User: What surface does this 71-residue minibinder cover on its target, a DUF5615 domain-containing protein from the DPANN group?

Target sequence: MSPSEFLLDENIPKSVKQFIESAGFKVKYMPKGVMNSKAASLARETASVFVSRDSDFLNTSRFPPKQFSGMIIFAIHPPKPEKLVRTLSLFLSEVNEFEGRLFVIGEEGFEIIEG

Starting binder: MDLEEKLEKLGKKLKKQIDNGEELDIKEAKEFMNLLSKAQREGKMNFSRGFSNKDAFRVLEAVFPFLQKNQ

Structure prediction before any mutation:
């Protein structure tokens, strides 16, 4: 099985992208300026694990998790790059299957929301 | 020595150094990151008892910023 490929929303810091690369995953940024509906379509079309900070993606009626190869939403305020890297590292150390699930990464841990 | 064994052996060494607050060697940190990346791409992240995926990511978390500052 090939490792997961990640697709990052444009406002995810570069250090997060670099960290994901150093962990051995392919990762790309979403095109700049795309609307959330287009971002979702791209993530589905490429079978990528979608990473964002936008709480709109928590609306499971609009973005059903089962239609995605995985969604990871940061709920960390302020979104300091070091904090995002630390919490993502802990998350990746525990989770290696993303298909059809919505993950919400907060300051204290993460939640899994099944589609 | 296969990839998983090399990664585990180096990972255990680095983890001990990190836990003890010891300085890391740049060459070993680079080697660990390269081995981990390759193991992940090849799906070879199955270690023996005493070293876990959590341990590997803890080492990566320390190695990553260390290498960025020493480039």
């Amino acid at each position: 099985m090939s490792p997961s490929e990640f697709l990052l929303d444009e406002n995810i810091p570069k250090s997060v992208k670099q960290f994901i690369e150093s962990a051995g995953f392919k990762v790309k940024y979403m095109p700049k300026g795309v609307m959330n509906s287009k971002a979702a379509s791209l993530a589905r079309e490429t079978a990528s694990v979608f990473v964002s900070r936008d709480s709109d993606f928590l609306n499971t009626s609009r973005f059903p998790p089962k239609q995605f190869s995985g969604m990871i939403i940061f709920a960390i305020h302020p979104p300091k790059p070091e904090k995002l890297v630390r919490t993502l590292s802990l998350f990746l150390s525990e989770v290696n299957e993303f298909e059809g699930r919505l993950f919400v990464i907060g300051e204290e841990g993460f939640e899994i929301i099944e589609g | 020595m296969d990839l998983e064994e090399k990664l585990e052996k180096l990972g255990k060494k680095l983890k001990k150094q990190i836990d003890n607050g010891e300085e890391l060697d740049i060459k070993e940190a680079k080697e660990f990151m390269n081995l981990l990346s390759k193991a992940q791409r090849e799906g070879k992240m199955n270690f023996s008892r005493g070293f876990s995926n959590k341990d590997a990511f803890r080492v990566l978390e320390a190695v990553f910023p260390f290498l960025q500052k020493n480039q």

Model: It covers two mostly helical stretches of the target, one from Q18 to the loop residues G24 and F25, the other from R86 to S93. The binder's second helix lays M33, Q40 and R41 along the first stretch. Its third helix spans both, with F57, L60 and F64 against a largely nonpolar patch and E61 in a salt bridge with target R86. All structures and outcomes here are computed predictions, with no measured affinities behind them.

User: What happens in the first round, with L60T?

Model: L60T ranks far below the start, which remains the current lead. The leucine, on the third helix, rests against target F19, S22 and A23, whereas the threonine variant cannot be placed reliably on the target. A short, polar side chain probably leaves this patch poorly covered, and threonine also suits a helix less well.

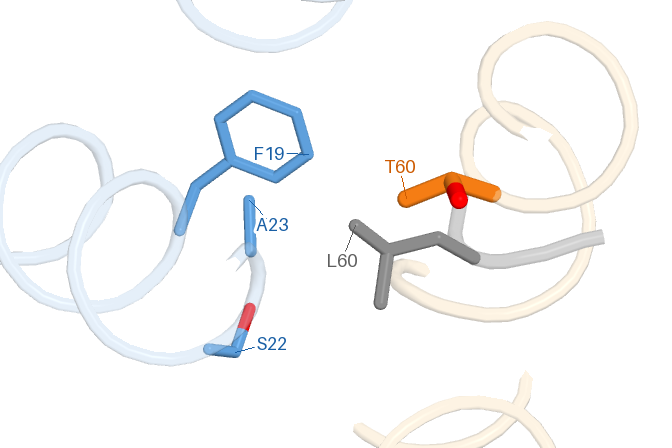
L60T is shown with the old side chain in gray, the new one in orange, and target F19, S22 and A23 in blue. Throughout, dashed lines are the polar contacts of just the one model drawn; some don't hold up in repeat predictions, and the text doesn't count them.

User: How does N53K compare?

Model: N53K is expected to be a much stronger binder and becomes the current lead. Asparagine at this third-helix position only grazes target S93. Lysine lies against S93 and forms hydrogen bonds to target N96 and the backbone of L92, while binder F57 gains contact with target S89. The extra length seems to bring these polar partners within reach.

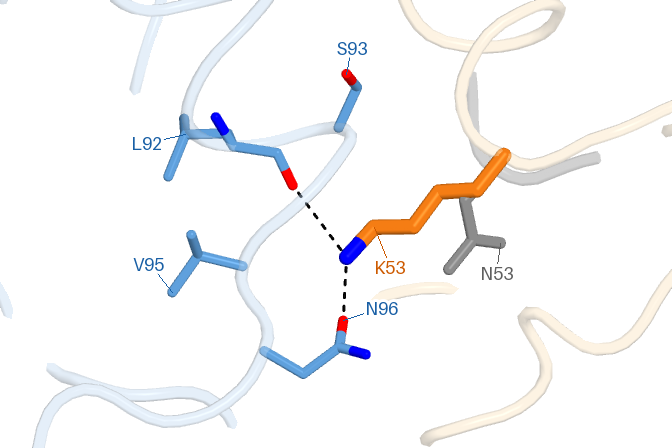
N53K is shown beside target L92, S93, V95 and N96.

User: With that lysine in place, what about Q40R?

Model: Predicted affinity is far lower with Q40R, so glutamine stays. From the second helix, Q40 fits against target A23, G24 and F25, where a helix gives way to a loop. Arginine leaves the binding arrangement uncertain, perhaps because a longer, charged side chain cannot sit so close to the target's backbone.

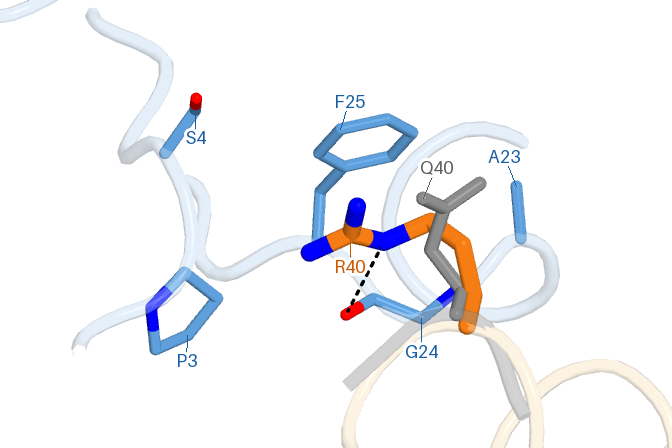
Q40R appears with target P3, S4, A23, G24 and F25.

User: And Q40W, at the same position?

Model: Q40W also scores far below the current lead. No dependable placement emerges to replace the glutamine's fit. Tryptophan is uncharged, so size is a more plausible common cause than charge.

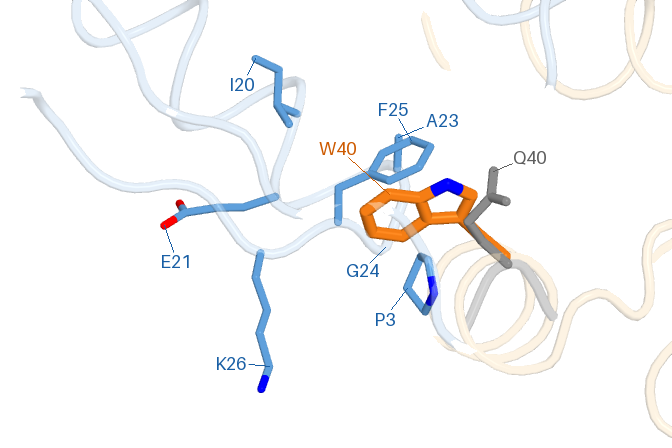
Q40W is overlaid on the earlier design's pose, near target residues including A23, G24 and F25.

User: What does E42I do?

Model: E42I ranks lower and is dropped. Neither residue at this second-helix position keeps a steady hold on the target, so the contacts do not explain the result.

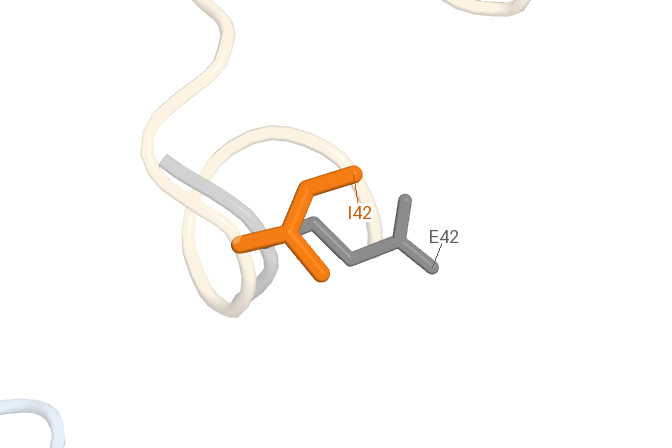
E42I is shown with no target residue near enough to draw.

User: How does L60W fare?

Model: L60W is expected to be a weaker binder, so leucine is kept. Tryptophan still touches target F19 and A23, adds I20 and F25, and forms hydrogen bonds to S22 and the F19 backbone. Its neighbours change too. Binder L36 and F57 pick up target A23 and F25 respectively, but F57 loses A23 and a backbone hydrogen bond with S89. Binder K54 leaves target S93, and binder R58 approaches the likewise positive target R86. The large ring may cost more in disturbance than it gains locally.

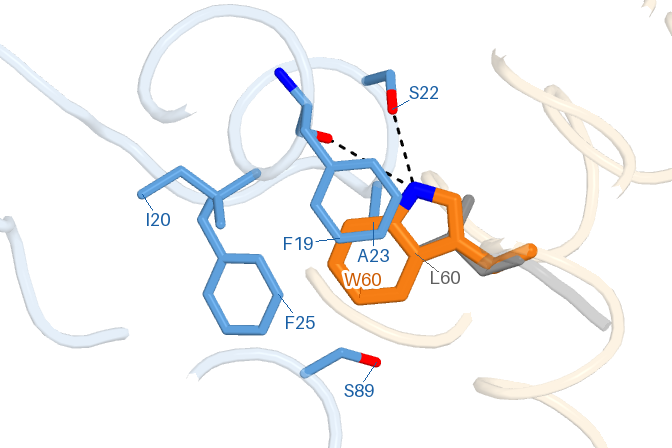
L60W is shown among target F19, I20, S22, A23, F25 and S89.

User: What about Q40Y?

Model: Q40Y ranks far worse than the current lead. Like arginine and tryptophan, tyrosine gives no trustworthy model of the complex. All three are larger than glutamine, which suggests limited room against target A23, G24 and F25.

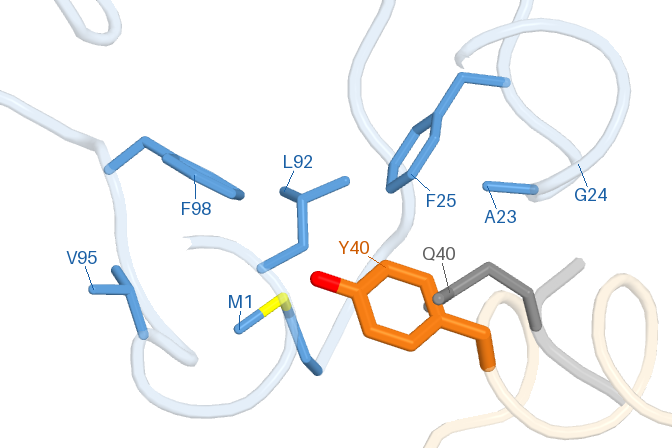
Q40Y appears with target residues including A23, G24, F25 and L92.

User: What comes of L36F?

Model: L36F ranks higher and joins N53K in the current lead. Leucine on the second helix hardly reaches target A23, while phenylalanine settles against it, plausibly covering the small methyl group better. Elsewhere, binder E61 gains contact with target S89. The improvement comes despite binder K53 losing its hydrogen bond to target L92, K54 losing target S93, and F57 losing target A23.

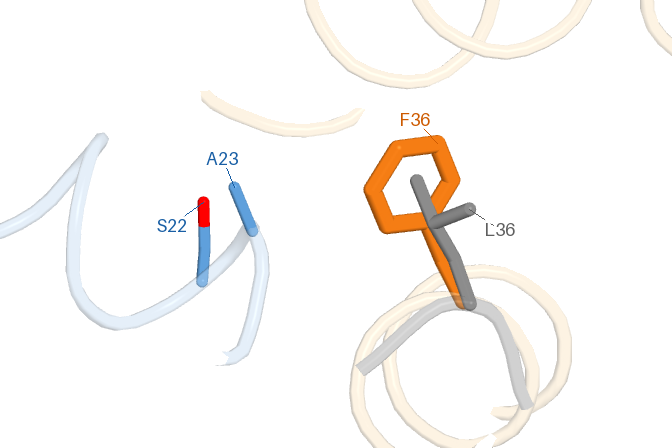
L36F is shown next to target S22 and A23.

User: What if K53N now restores the starting residue?

Model: K53N lowers predicted affinity, so lysine stays. In the current lead it lies against target S93, which asparagine only brushes. Its reach appears useful even without the hydrogen bond to target L92.

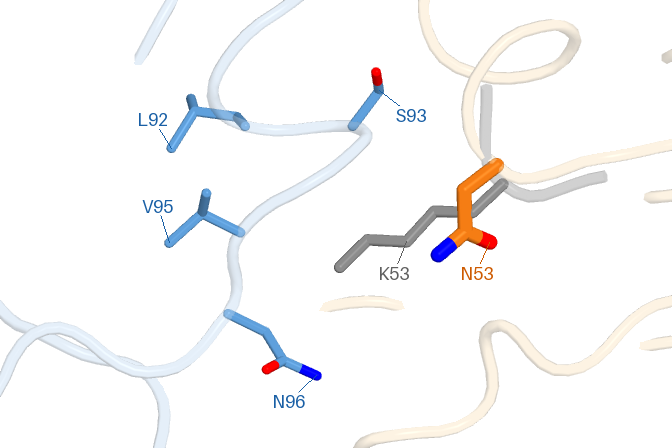
K53N is shown beside target L92, S93, V95 and N96.

User: How does the R41L round go?

Model: R41L scores far below the current lead and is set aside. Arginine on the second helix rests on target G24, whereas leucine touches target P3 instead. Glycine leaves the loop's backbone accessible, and a long, flexible side chain with a polar tip may suit that surface better than a branched, nonpolar one.

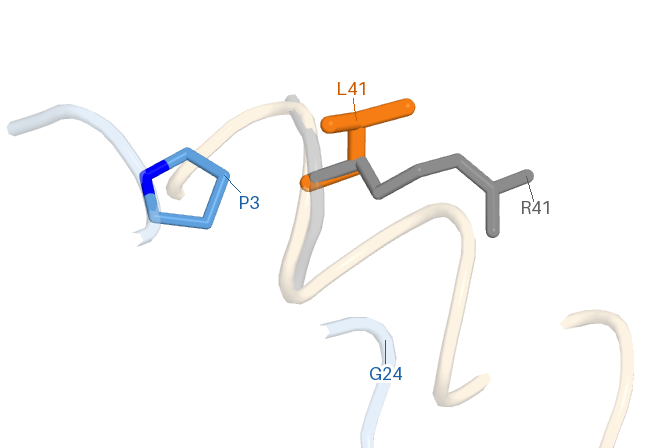
R41L appears with target P3 and G24.

User: And P65F?

Model: Predicted affinity is much higher with P65F, which enters the current lead alongside N53K and L36F. Proline makes no lasting target contact. Phenylalanine lies against target E82, V85 and R86, and binder E61 gains a hydrogen bond to target S89. The ring probably covers the valine and the carbon stems of its charged neighbours. Removing proline may also steady the third helix, and this substitution cannot separate the two effects.

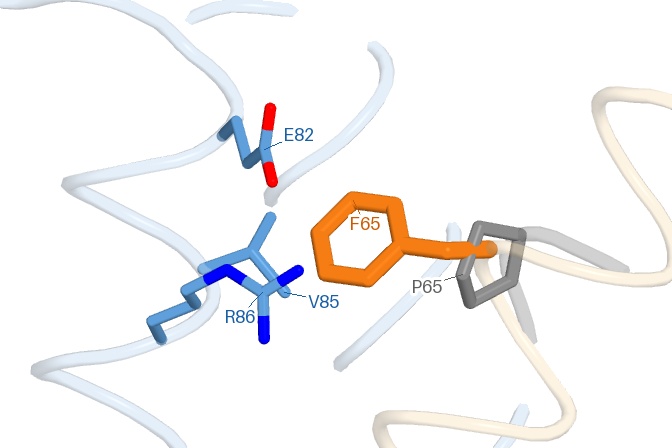
P65F is shown with target E82, V85 and R86.

User: What does F57I change?

Model: F57I ranks about level with the current lead, which keeps phenylalanine. Isoleucine preserves this third-helix position's contacts with target S89, L92 and S93, although a backbone hydrogen bond with S89 disappears and binder K53 leaves S93. An aromatic ring seems unnecessary for covering this patch.

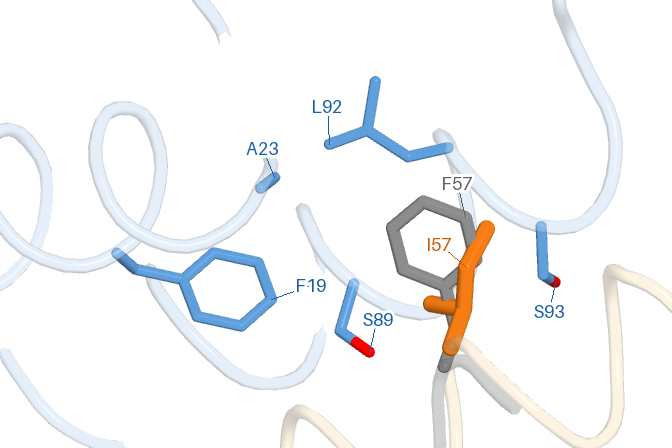
F57I is shown among target F19, A23, S89, L92 and S93.

User: And the larger F57W?

Model: F57W scores about the same too, and is not carried forward. Tryptophan keeps target L92 and S93 and trades S89 for F19 and A23. Binder Q40, K53 and L60 lose contact with target G24, S93 and S22 respectively, so gains and losses may cancel.

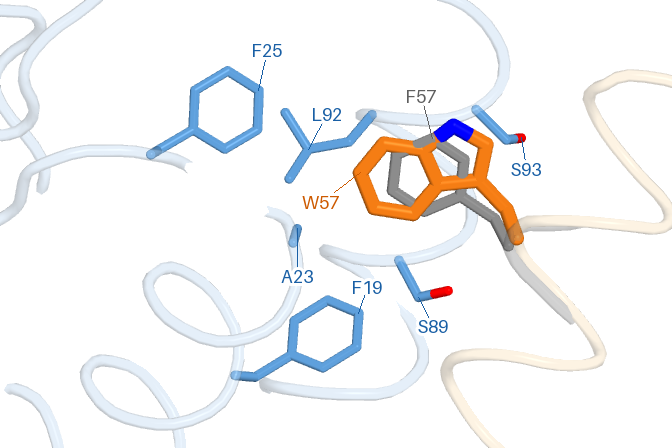
F57W appears with target F19, A23, F25, S89, L92 and S93.

User: How does F36H compare?

Model: F36H leaves predicted affinity essentially unchanged, and F36 remains. Histidine also sits against target A23, and binder K53 regains its hydrogen bond to the target's L92 backbone. Either flat ring apparently covers the alanine better than leucine does.

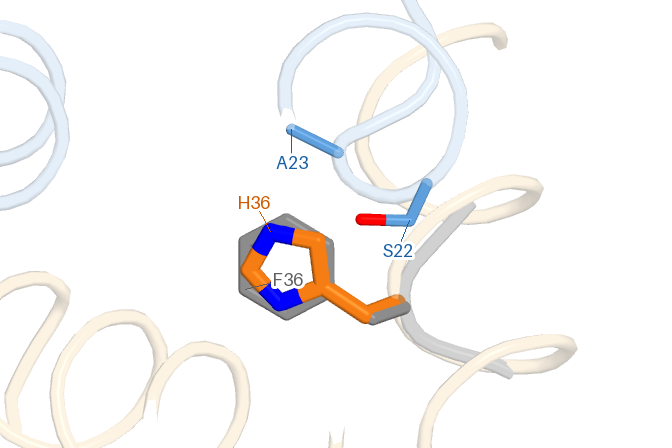
F36H is shown next to target S22 and A23.

User: What about S37K?

Model: S37K ranks much like the current lead, so serine stays. From the second helix, serine skims target E21 through G24, while lysine makes fuller contact with S22 and G24. That added contact brings no evident advantage.

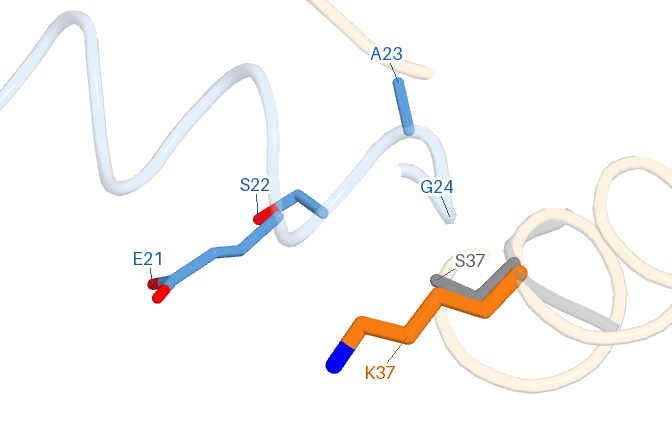
S37K is shown beside target E21, S22, A23 and G24.

User: What is the effect of M33Q?

Model: M33Q is expected to bind about as well, and the current lead is unchanged. Both side chains reach target S22 from the second helix. Their similar length may matter more than their polarity against a small serine.

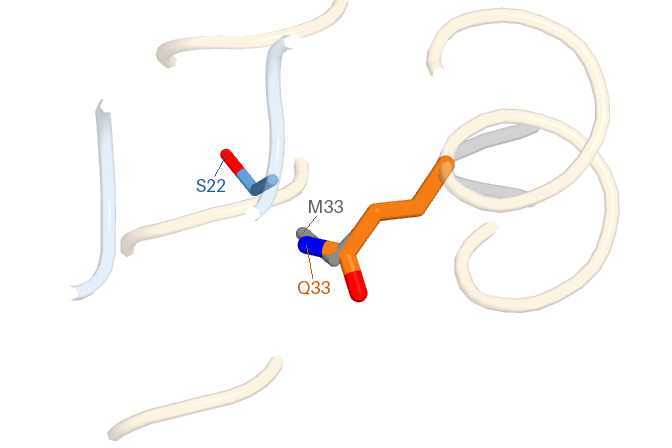
M33Q appears with target S22.

User: And L24F?

Model: L24F scores on a par with the current lead and is not adopted. The position lies in a binder loop, where neither residue consistently touches the target.

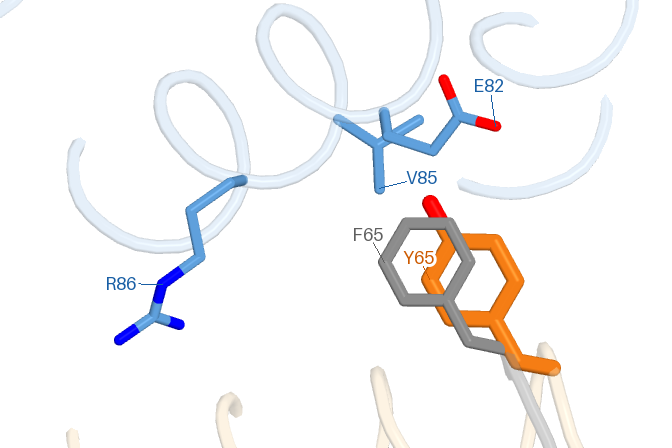
F65Y is shown with target E82, V85 and R86.

User: How does F65Y compare with that same lead?

Model: F65Y ranks about the same, so phenylalanine stays. Tyrosine keeps target V85 but loses E82 and R86, while binder Q40 leaves target G24 and binder F64 leaves target V85. A ring on the valine, or simply the absence of proline, may supply most of the benefit.

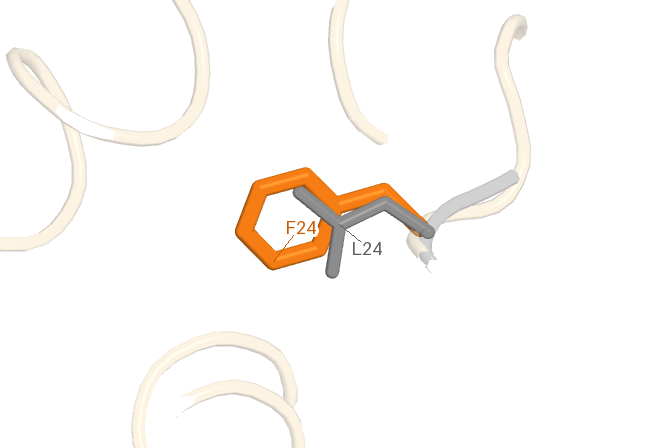
L24F is shown with no target residue near enough to draw.

User: Which design ranks best overall?

Model: The lead carrying L36F, N53K and P65F does, although several variants roughly match it. It ranks far above the start, and its interface is predicted with confidence.

Its sequence is: MDLEEKLEKLGKKLKKQIDNGEELDIKEAKEFMNLFSKAQREGKMNFSRGFSKKDAFRVLEAVFFFLQKNQ

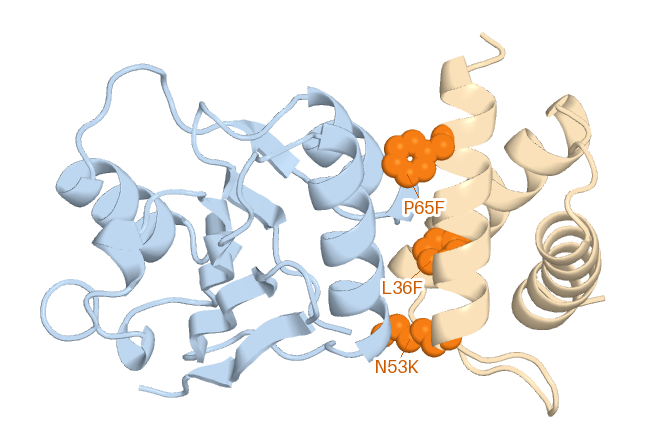
The whole complex shows the target in pale blue and the binder in pale orange, with side chains that differ from the start as orange spheres.

User: What does this target want from a binder?

Model: The predictions favor a nonpolar face on the binder's third helix: L60 on target F19, S22 and A23, F64 on target S15, Q18, F19 and V85, and an aromatic residue at 65 over target V85. Binder position 57 accepts phenylalanine, isoleucine or tryptophan against target L92 and S93. Around this face, binder K53 reaches target S93, while binder K54 and E61 form salt bridges with target E94 and R86.

On the second helix, they favor a ring at 36 over target A23, with Q40 and R41 at the target's G24 loop. Binder positions 33 and 37 appear more tolerant. They argue against larger residues at 40, leucine at 41, isoleucine at 42, asparagine at 53, threonine or tryptophan at 60, and proline at 65.